User: A loop arginine juts into the site this antibody Fv covers on peptide methionine sulfoxide reductase MsrB. How does the starting design meet it?

Target: MTYRVNKTDEQWRAELSPEQYAVLRQAGTERAWTGELLDEHRAGLYTCAACGAELFRSGTKFDSHCGWPSFYESVRPEAVELIEDTSHGMVRTEVRCANCGSHLGHVFPDGFGTPTGDRYCMNSLSLSFAPEEPAS

Starting design: VH: EVQLLESGGGLVQPGGSLRLTCATSGFTFKYSTESWVRQAPGKGLEWVSSYDNSDGFMYYADSVKGRFTISRDNSKSTLSLHMNSLRAEDSALYFCAKESYDESTKILEESWGQGTLVTVSS VL: DIQMTQSPSTLSASVGDRVTITCRASQSIRSLLAWYQQKPGKAPKLLIYTASKLQSGVPSRFSGSGSGTEFTLTISSLQPDDFATYYCQHDLLWPLTFGQGTKVEIK

Predicted starting complex, target first:
Amino acid sequence: MTYRVNKTDEQWRAELSPEQYAVLRQAGTERAWTGELLDEHRAGLYTCAACGAELFRSGTKFDSHCGWPSFYESVRPEAVELIEDTSHGMVRTEVRCANCGSHLGHVFPDGFGTPTGDRYCMNSLSLSFAPEEPAS
Amino acid sequence: EVQLLESGGGLVQPGGSLRLTCATSGFTFKYSTESWVRQAPGKGLEWVSSYDNSDGFMYYADSVKGRFTISRDNSKSTLSLHMNSLRAEDSALYFCAKESYDESTKILEESWGQGTLVTVSS
Amino acid sequence: DIQMTQSPSTLSASVGDRVTITCRASQSIRSLLAWYQQKPGKAPKLLIYTASKLQSGVPSRFSGSGSGTEFTLTISSLQPDDFATYYCQHDLLWPLTFGQGTKVEIK
């Protein structure tokens, strides 16, 4: 699949912090309960930290009690790419930014009580948050 | 109180195998990370492997990848470390540790076992 | 991998002294650092997590500070029970790593 944003490893390393690069380009995982966006509760938009593409709205964020920021739905179906991950003897679904191919996290079918039944379990380091301006 | 008890250490020849187990007892929170940390005689602490009980992910130090396998048996409340292709540098006291997080109170609970000794020698 | 470097390696001190141990990370770990105390023949004991949060049951003479790449453990008035080896550990990303340790000895 060809992404809209294609950069060399050297370009990505120059633009991303080392910890962002580890997650977004090398599929690293944050420690549970440590991510800066876990307790982010303001209204706003979550974007890809690598390319800025819109990925999730605050209205779909929920407390999944798993230790990572969790969403039940992306802003649009085509905003993310879902890849089957059968490594390590388990079937899991990797979530990538569809615009640049960066690793974001995984989605699980255990979002019970949500409108979609899905739990998009995302690394805080893979996302940036843009707060919604107050309507005052 | 969470109690951890390691077992399965011993003397083994290079290239050999051992299975360590860590039995957990006492009250614990639903979400936890369980780990093996080792310490060679007279040396510092080295993280070896962890099992994240939230999603079943397993993590390994580069020094043990491909040789060690972590697993958990939830029915017996035991964590295991299967060690293959053992080397002299794997000789250490192996601790298990359990880290639990209470989301509502923001309190971290961490417990350690007393360790089990592994000696790899000809 | 994120490397954790402690200093000093060994520190000699007397009861009542103010003791300071430093830990440097090879890249920013924000505030995601833990401090452990270990006595010979015993398991490590968590003292401080998230750089500055004191674990339950740890005496208030222990304190932690720092963020980014530089962190400090301070014992405000050293007690006989505090002669031990101290380790820092980052908690940002897998894999986890410990510092090499700082042994606090009686002068």

Expert: Every structure and outcome here is predicted, with no measurements behind it. That arginine, target R31, forms salt bridges with heavy E99 and light D91 and lies against light W94 and L96. Numbering is sequential along each chain; residues marked heavy or light are the binder's, and the rest are the target's.

User: Were the binder to carry heavy S100I + light S28H, how would it fare?

Expert: Likely better than the start, so it becomes the reference, the design the next round builds on. Heavy 100 has no steady target contact either way, and light 28 only grazes E19 before and after. The contacts don't explain the gain.

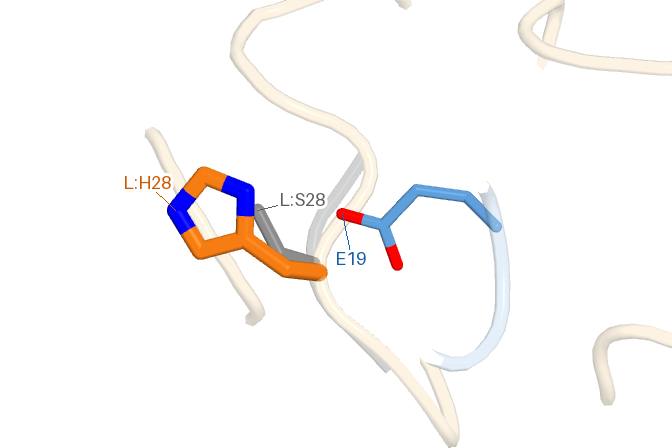
Light S28H beside target E19, with the old side chain gray, the new one orange and target residues blue. These views use one predicted model apiece and draw its polar contacts as dashes; the description keeps to bonds found in a majority of the models.

User: Does heavy D55K + heavy Y59T hurt binding?

Expert: Yes, it is predicted to. Heavy 55 gains packing on T29 and C121 but loses its backbone hydrogen bond to R92. Heavy 59 lets go of T29, and heavy F57 shifts there from R92 and H106. Either substitution could be responsible.

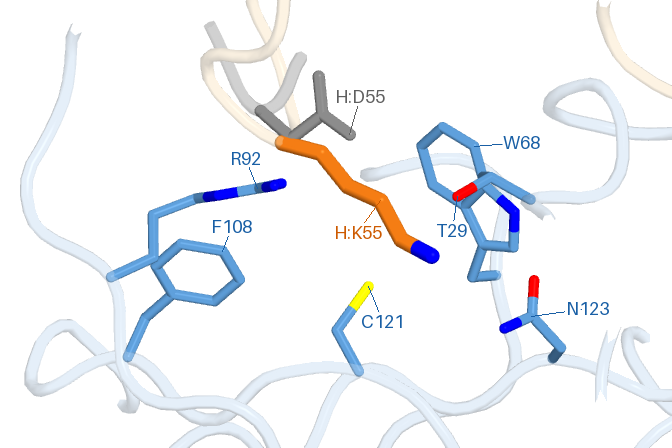
Heavy D55K among target T29, W68, R92, F108, C121 and N123.

User: Does light L32W + light L96N leave binding intact?

Expert: No, predicted binding is far worse. The original leucines rest on T34 and R31, respectively. The variant cannot be placed reliably on the target, so there are no new contacts to interpret.

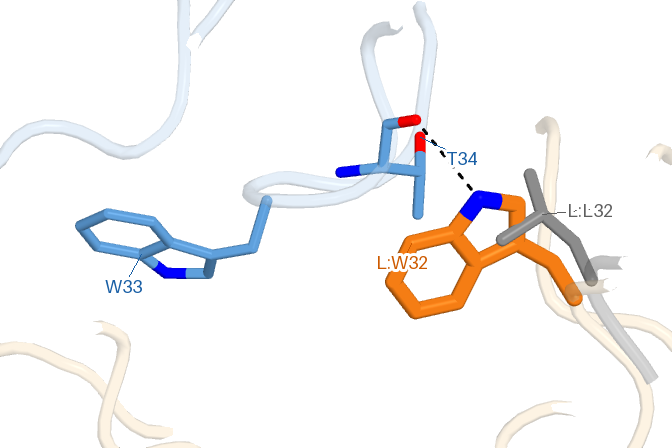
Light L32W beside target W33 and T34.

User: Suppose heavy Y59F is introduced. What happens to binding?

Expert: It likely improves, making this the reference. Both rings lie on T29, suggesting the hydroxyl is dispensable. Contacts also shift elsewhere, with heavy D55 moving from W68 to F108 and heavy Y31 from H65 to A32, so the benefit may be indirect.

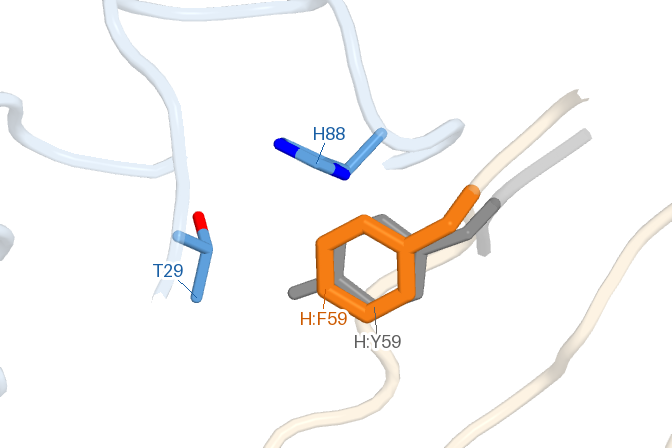
Heavy Y59F beside target T29 and H88.

User: How would heavy F59D fare against the reference?

Expert: Likely far worse. Aspartate gives up the packing on T29, and heavy D55 loses its backbone hydrogen bond to R92. Threonine also loses T29, so this spot appears to prefer a ring to a short polar side chain.

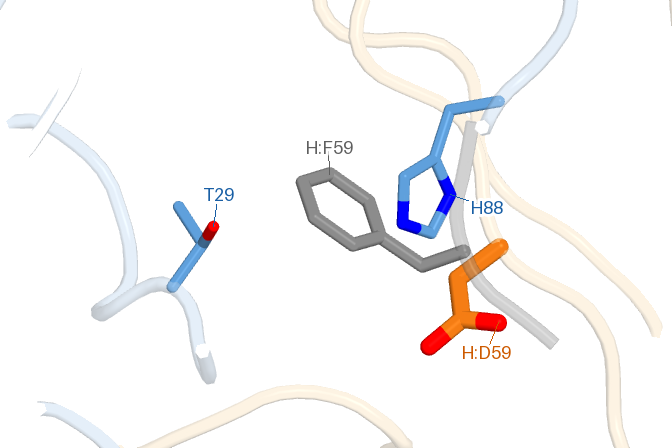
Heavy F59D beside target T29 and H88.

User: Does heavy F57P + heavy E99W hurt binding?

Expert: Yes, severely, in the predictions. Heavy F57 nestles among H88, R92, H106 and F108, whereas proline merely brushes W68 and R92. Tryptophan at heavy 99 forfeits the salt bridge to R31. Both losses plausibly matter, but their shares are unknown.

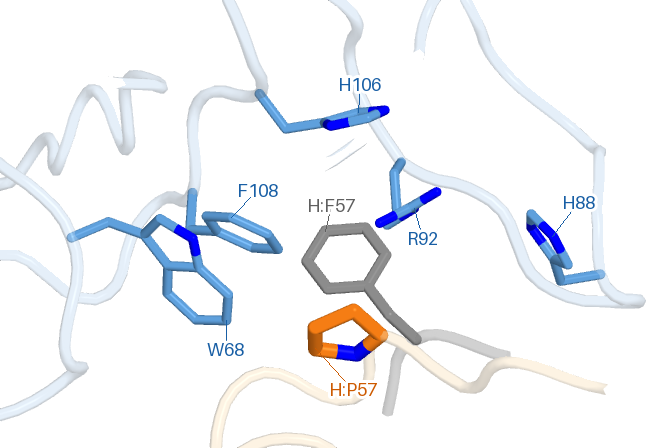
Heavy F57P among target W68, H88, R92, H106 and F108.

User: Does binding stay intact with light R30N + light L92W?

Expert: No, it is expected to fall sharply. Light R30 hydrogen-bonds to the T34 backbone and forms a salt bridge with E36; the shorter, neutral asparagine only hydrogen-bonds to E36. Light 92 keeps its backbone bond to R31 and adds packing on E19 and L125, apparently without compensating.

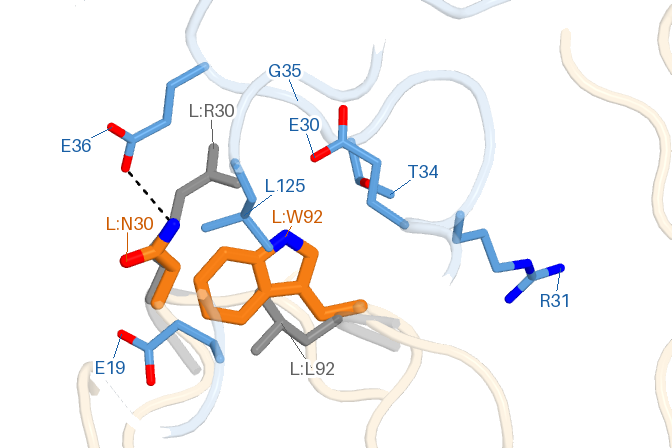
Light R30N and light L92W near target E19, R31, T34, E36 and L125.

User: Suppose the binder takes light Q27Y + light L96T. What follows?

Expert: Binding likely improves, and this becomes the reference. Tyrosine stays against P18 but drops glutamine's hydrogen bond to E19, while threonine retains little of leucine's contact with R31. Aromatic rings often sit well on proline, which may help, though neither substitution is tested alone.

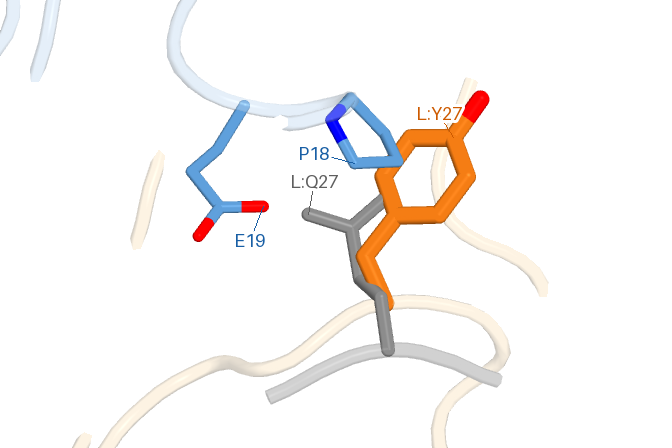
Light Q27Y beside target P18 and E19.

User: Were it to carry light W94Y, how would it compare?

Expert: Likely worse than the reference. Tyrosine keeps the backbone bond to T29 and the packing on R31, even adding a hydrogen bond to that arginine, but no longer packs against T29. The broader tryptophan probably spans both residues better.

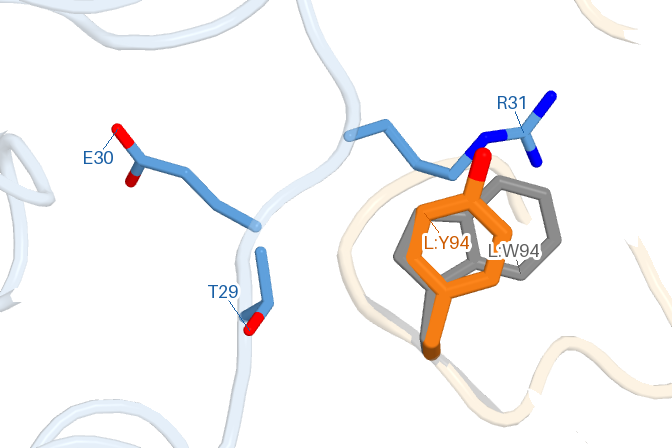
Light W94Y beside target T29, E30 and R31.

User: Does heavy E103W hurt binding?

Expert: Yes, the computed loss is large. Glutamate lies against W33 and hydrogen-bonds to H65; tryptophan touches both but makes no such bond. Bulk seems a poor replacement for that polar contact.

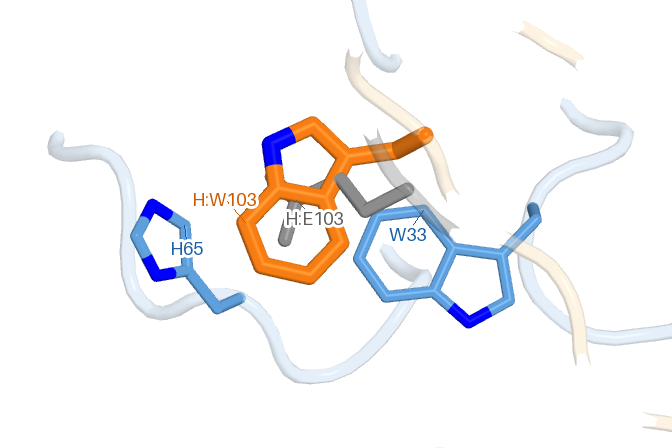
Heavy E103W beside target W33 and H65.

User: Does heavy Y31H + light R30S leave binding intact?

Expert: No, modelled binding is greatly impaired. Heavy 31 leaves A32 and W33 for H65, bonding to its backbone. Serine at light 30 hardly reaches E36, losing the salt bridge and the T34 bond. Both rounds that remove this arginine fare badly, suggesting it matters, though each includes another substitution.

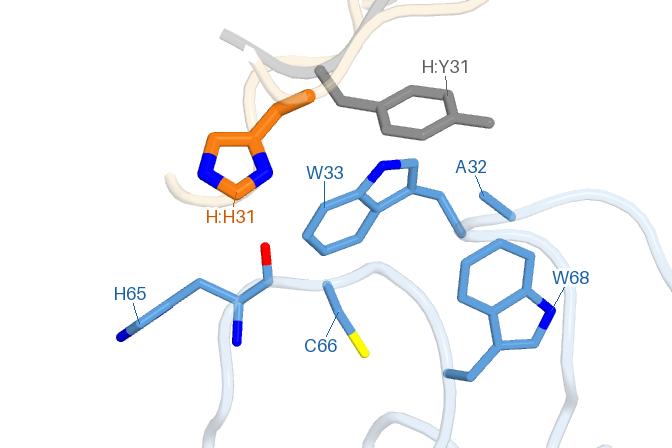
Heavy Y31H among target A32, W33, H65, C66 and W68.

User: Suppose heavy D55R is introduced. What happens?

Expert: Binding probably weakens a great deal. Aspartate sits near the like-charged D110, but it forms a salt bridge with R119 and a backbone hydrogen bond to R92. Arginine loses both bonds, lying on W68, F108 and C121. Together with the lysine round, this suggests positive charge is ill suited here.

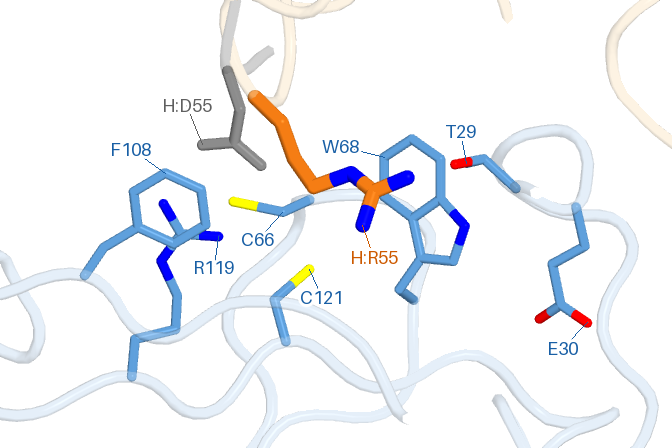
Heavy D55R near target W68, F108, R119 and C121.

User: How would heavy Y101F + light T96N fare against the reference?

Expert: Likely worse. Heavy 101 rests on W33 with either ring, and asparagine packs against and hydrogen-bonds to R31, which threonine only skims. These contacts don't account for the decline.

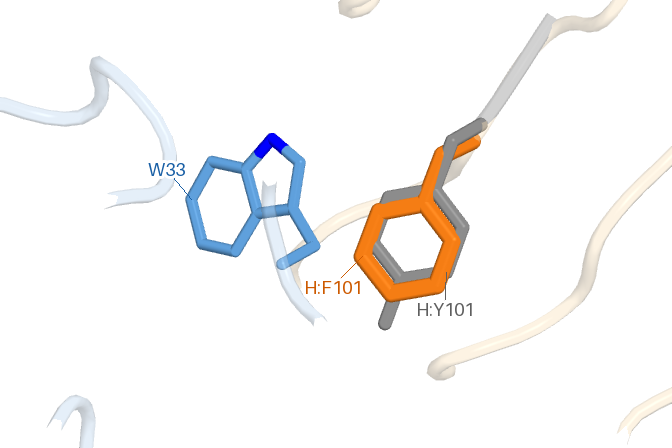
Heavy Y101F beside target W33.

User: Does heavy M58P + heavy Y101F hurt binding?

Expert: Yes, that is the prediction. Proline, which has no backbone NH, still touches H88 but loses methionine's backbone hydrogen bond to it. Heavy F101 stays on W33. The lost bond may be the cause, or the missing tyrosine hydroxyl shared with the previous round.

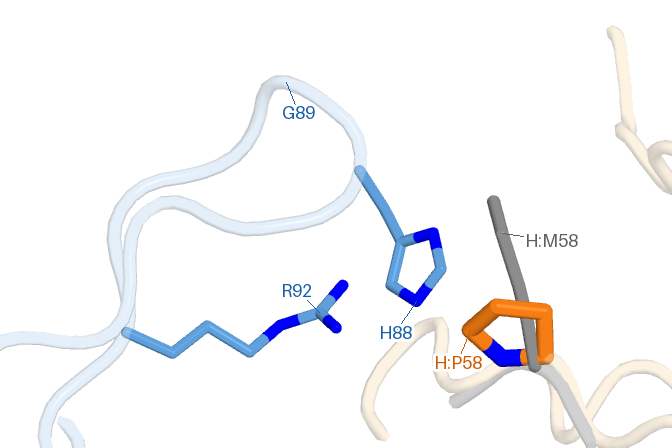
Heavy M58P beside target H88, G89 and R92.

User: Which design is best overall?

Expert: The one carrying heavy Y59F + heavy S100I + light Q27Y + light S28H + light L96T. It is predicted to bind far better than the start, with a confidently modelled interface.

Final design: VH: EVQLLESGGGLVQPGGSLRLTCATSGFTFKYSTESWVRQAPGKGLEWVSSYDNSDGFMFYADSVKGRFTISRDNSKSTLSLHMNSLRAEDSALYFCAKEIYDESTKILEESWGQGTLVTVSS VL: DIQMTQSPSTLSASVGDRVTITCRASYHIRSLLAWYQQKPGKAPKLLIYTASKLQSGVPSRFSGSGSGTEFTLTISSLQPDDFATYYCQHDLLWPTTFGQGTKVEIK

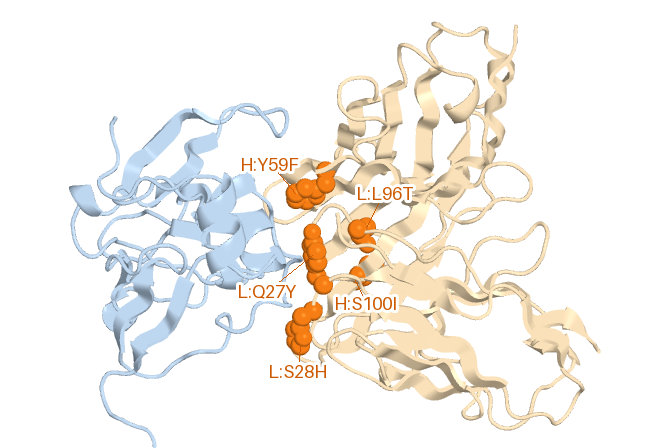
The final complex, with the target pale blue, the binder pale orange and side chains changed from the start as orange spheres.

User: What does this target want from a binder?

Expert: The predictions favor complementary charges: acids at heavy 99 and light 91 for R31, aspartate at heavy 55 for R119, and arginine at light 30 for E36. They also favor glutamate at heavy 103 for its hydrogen bond to H65.

Aromatic rings supply much of the packing: heavy F57 among W68, H88, R92, H106 and F108, heavy F59 and light W94 on T29, heavy Y31 and Y101 on W33, and light Y27 on P18. The evidence is cleanest at heavy 55, 59 and 103 and light 94, where substitutions are tested alone.

The predictions argue against positive charge at heavy 55, short polar side chains at heavy 59 and, less certainly, proline at heavy 57 or 58. They also disfavor trading a salt bridge or the H65 hydrogen bond for bulk.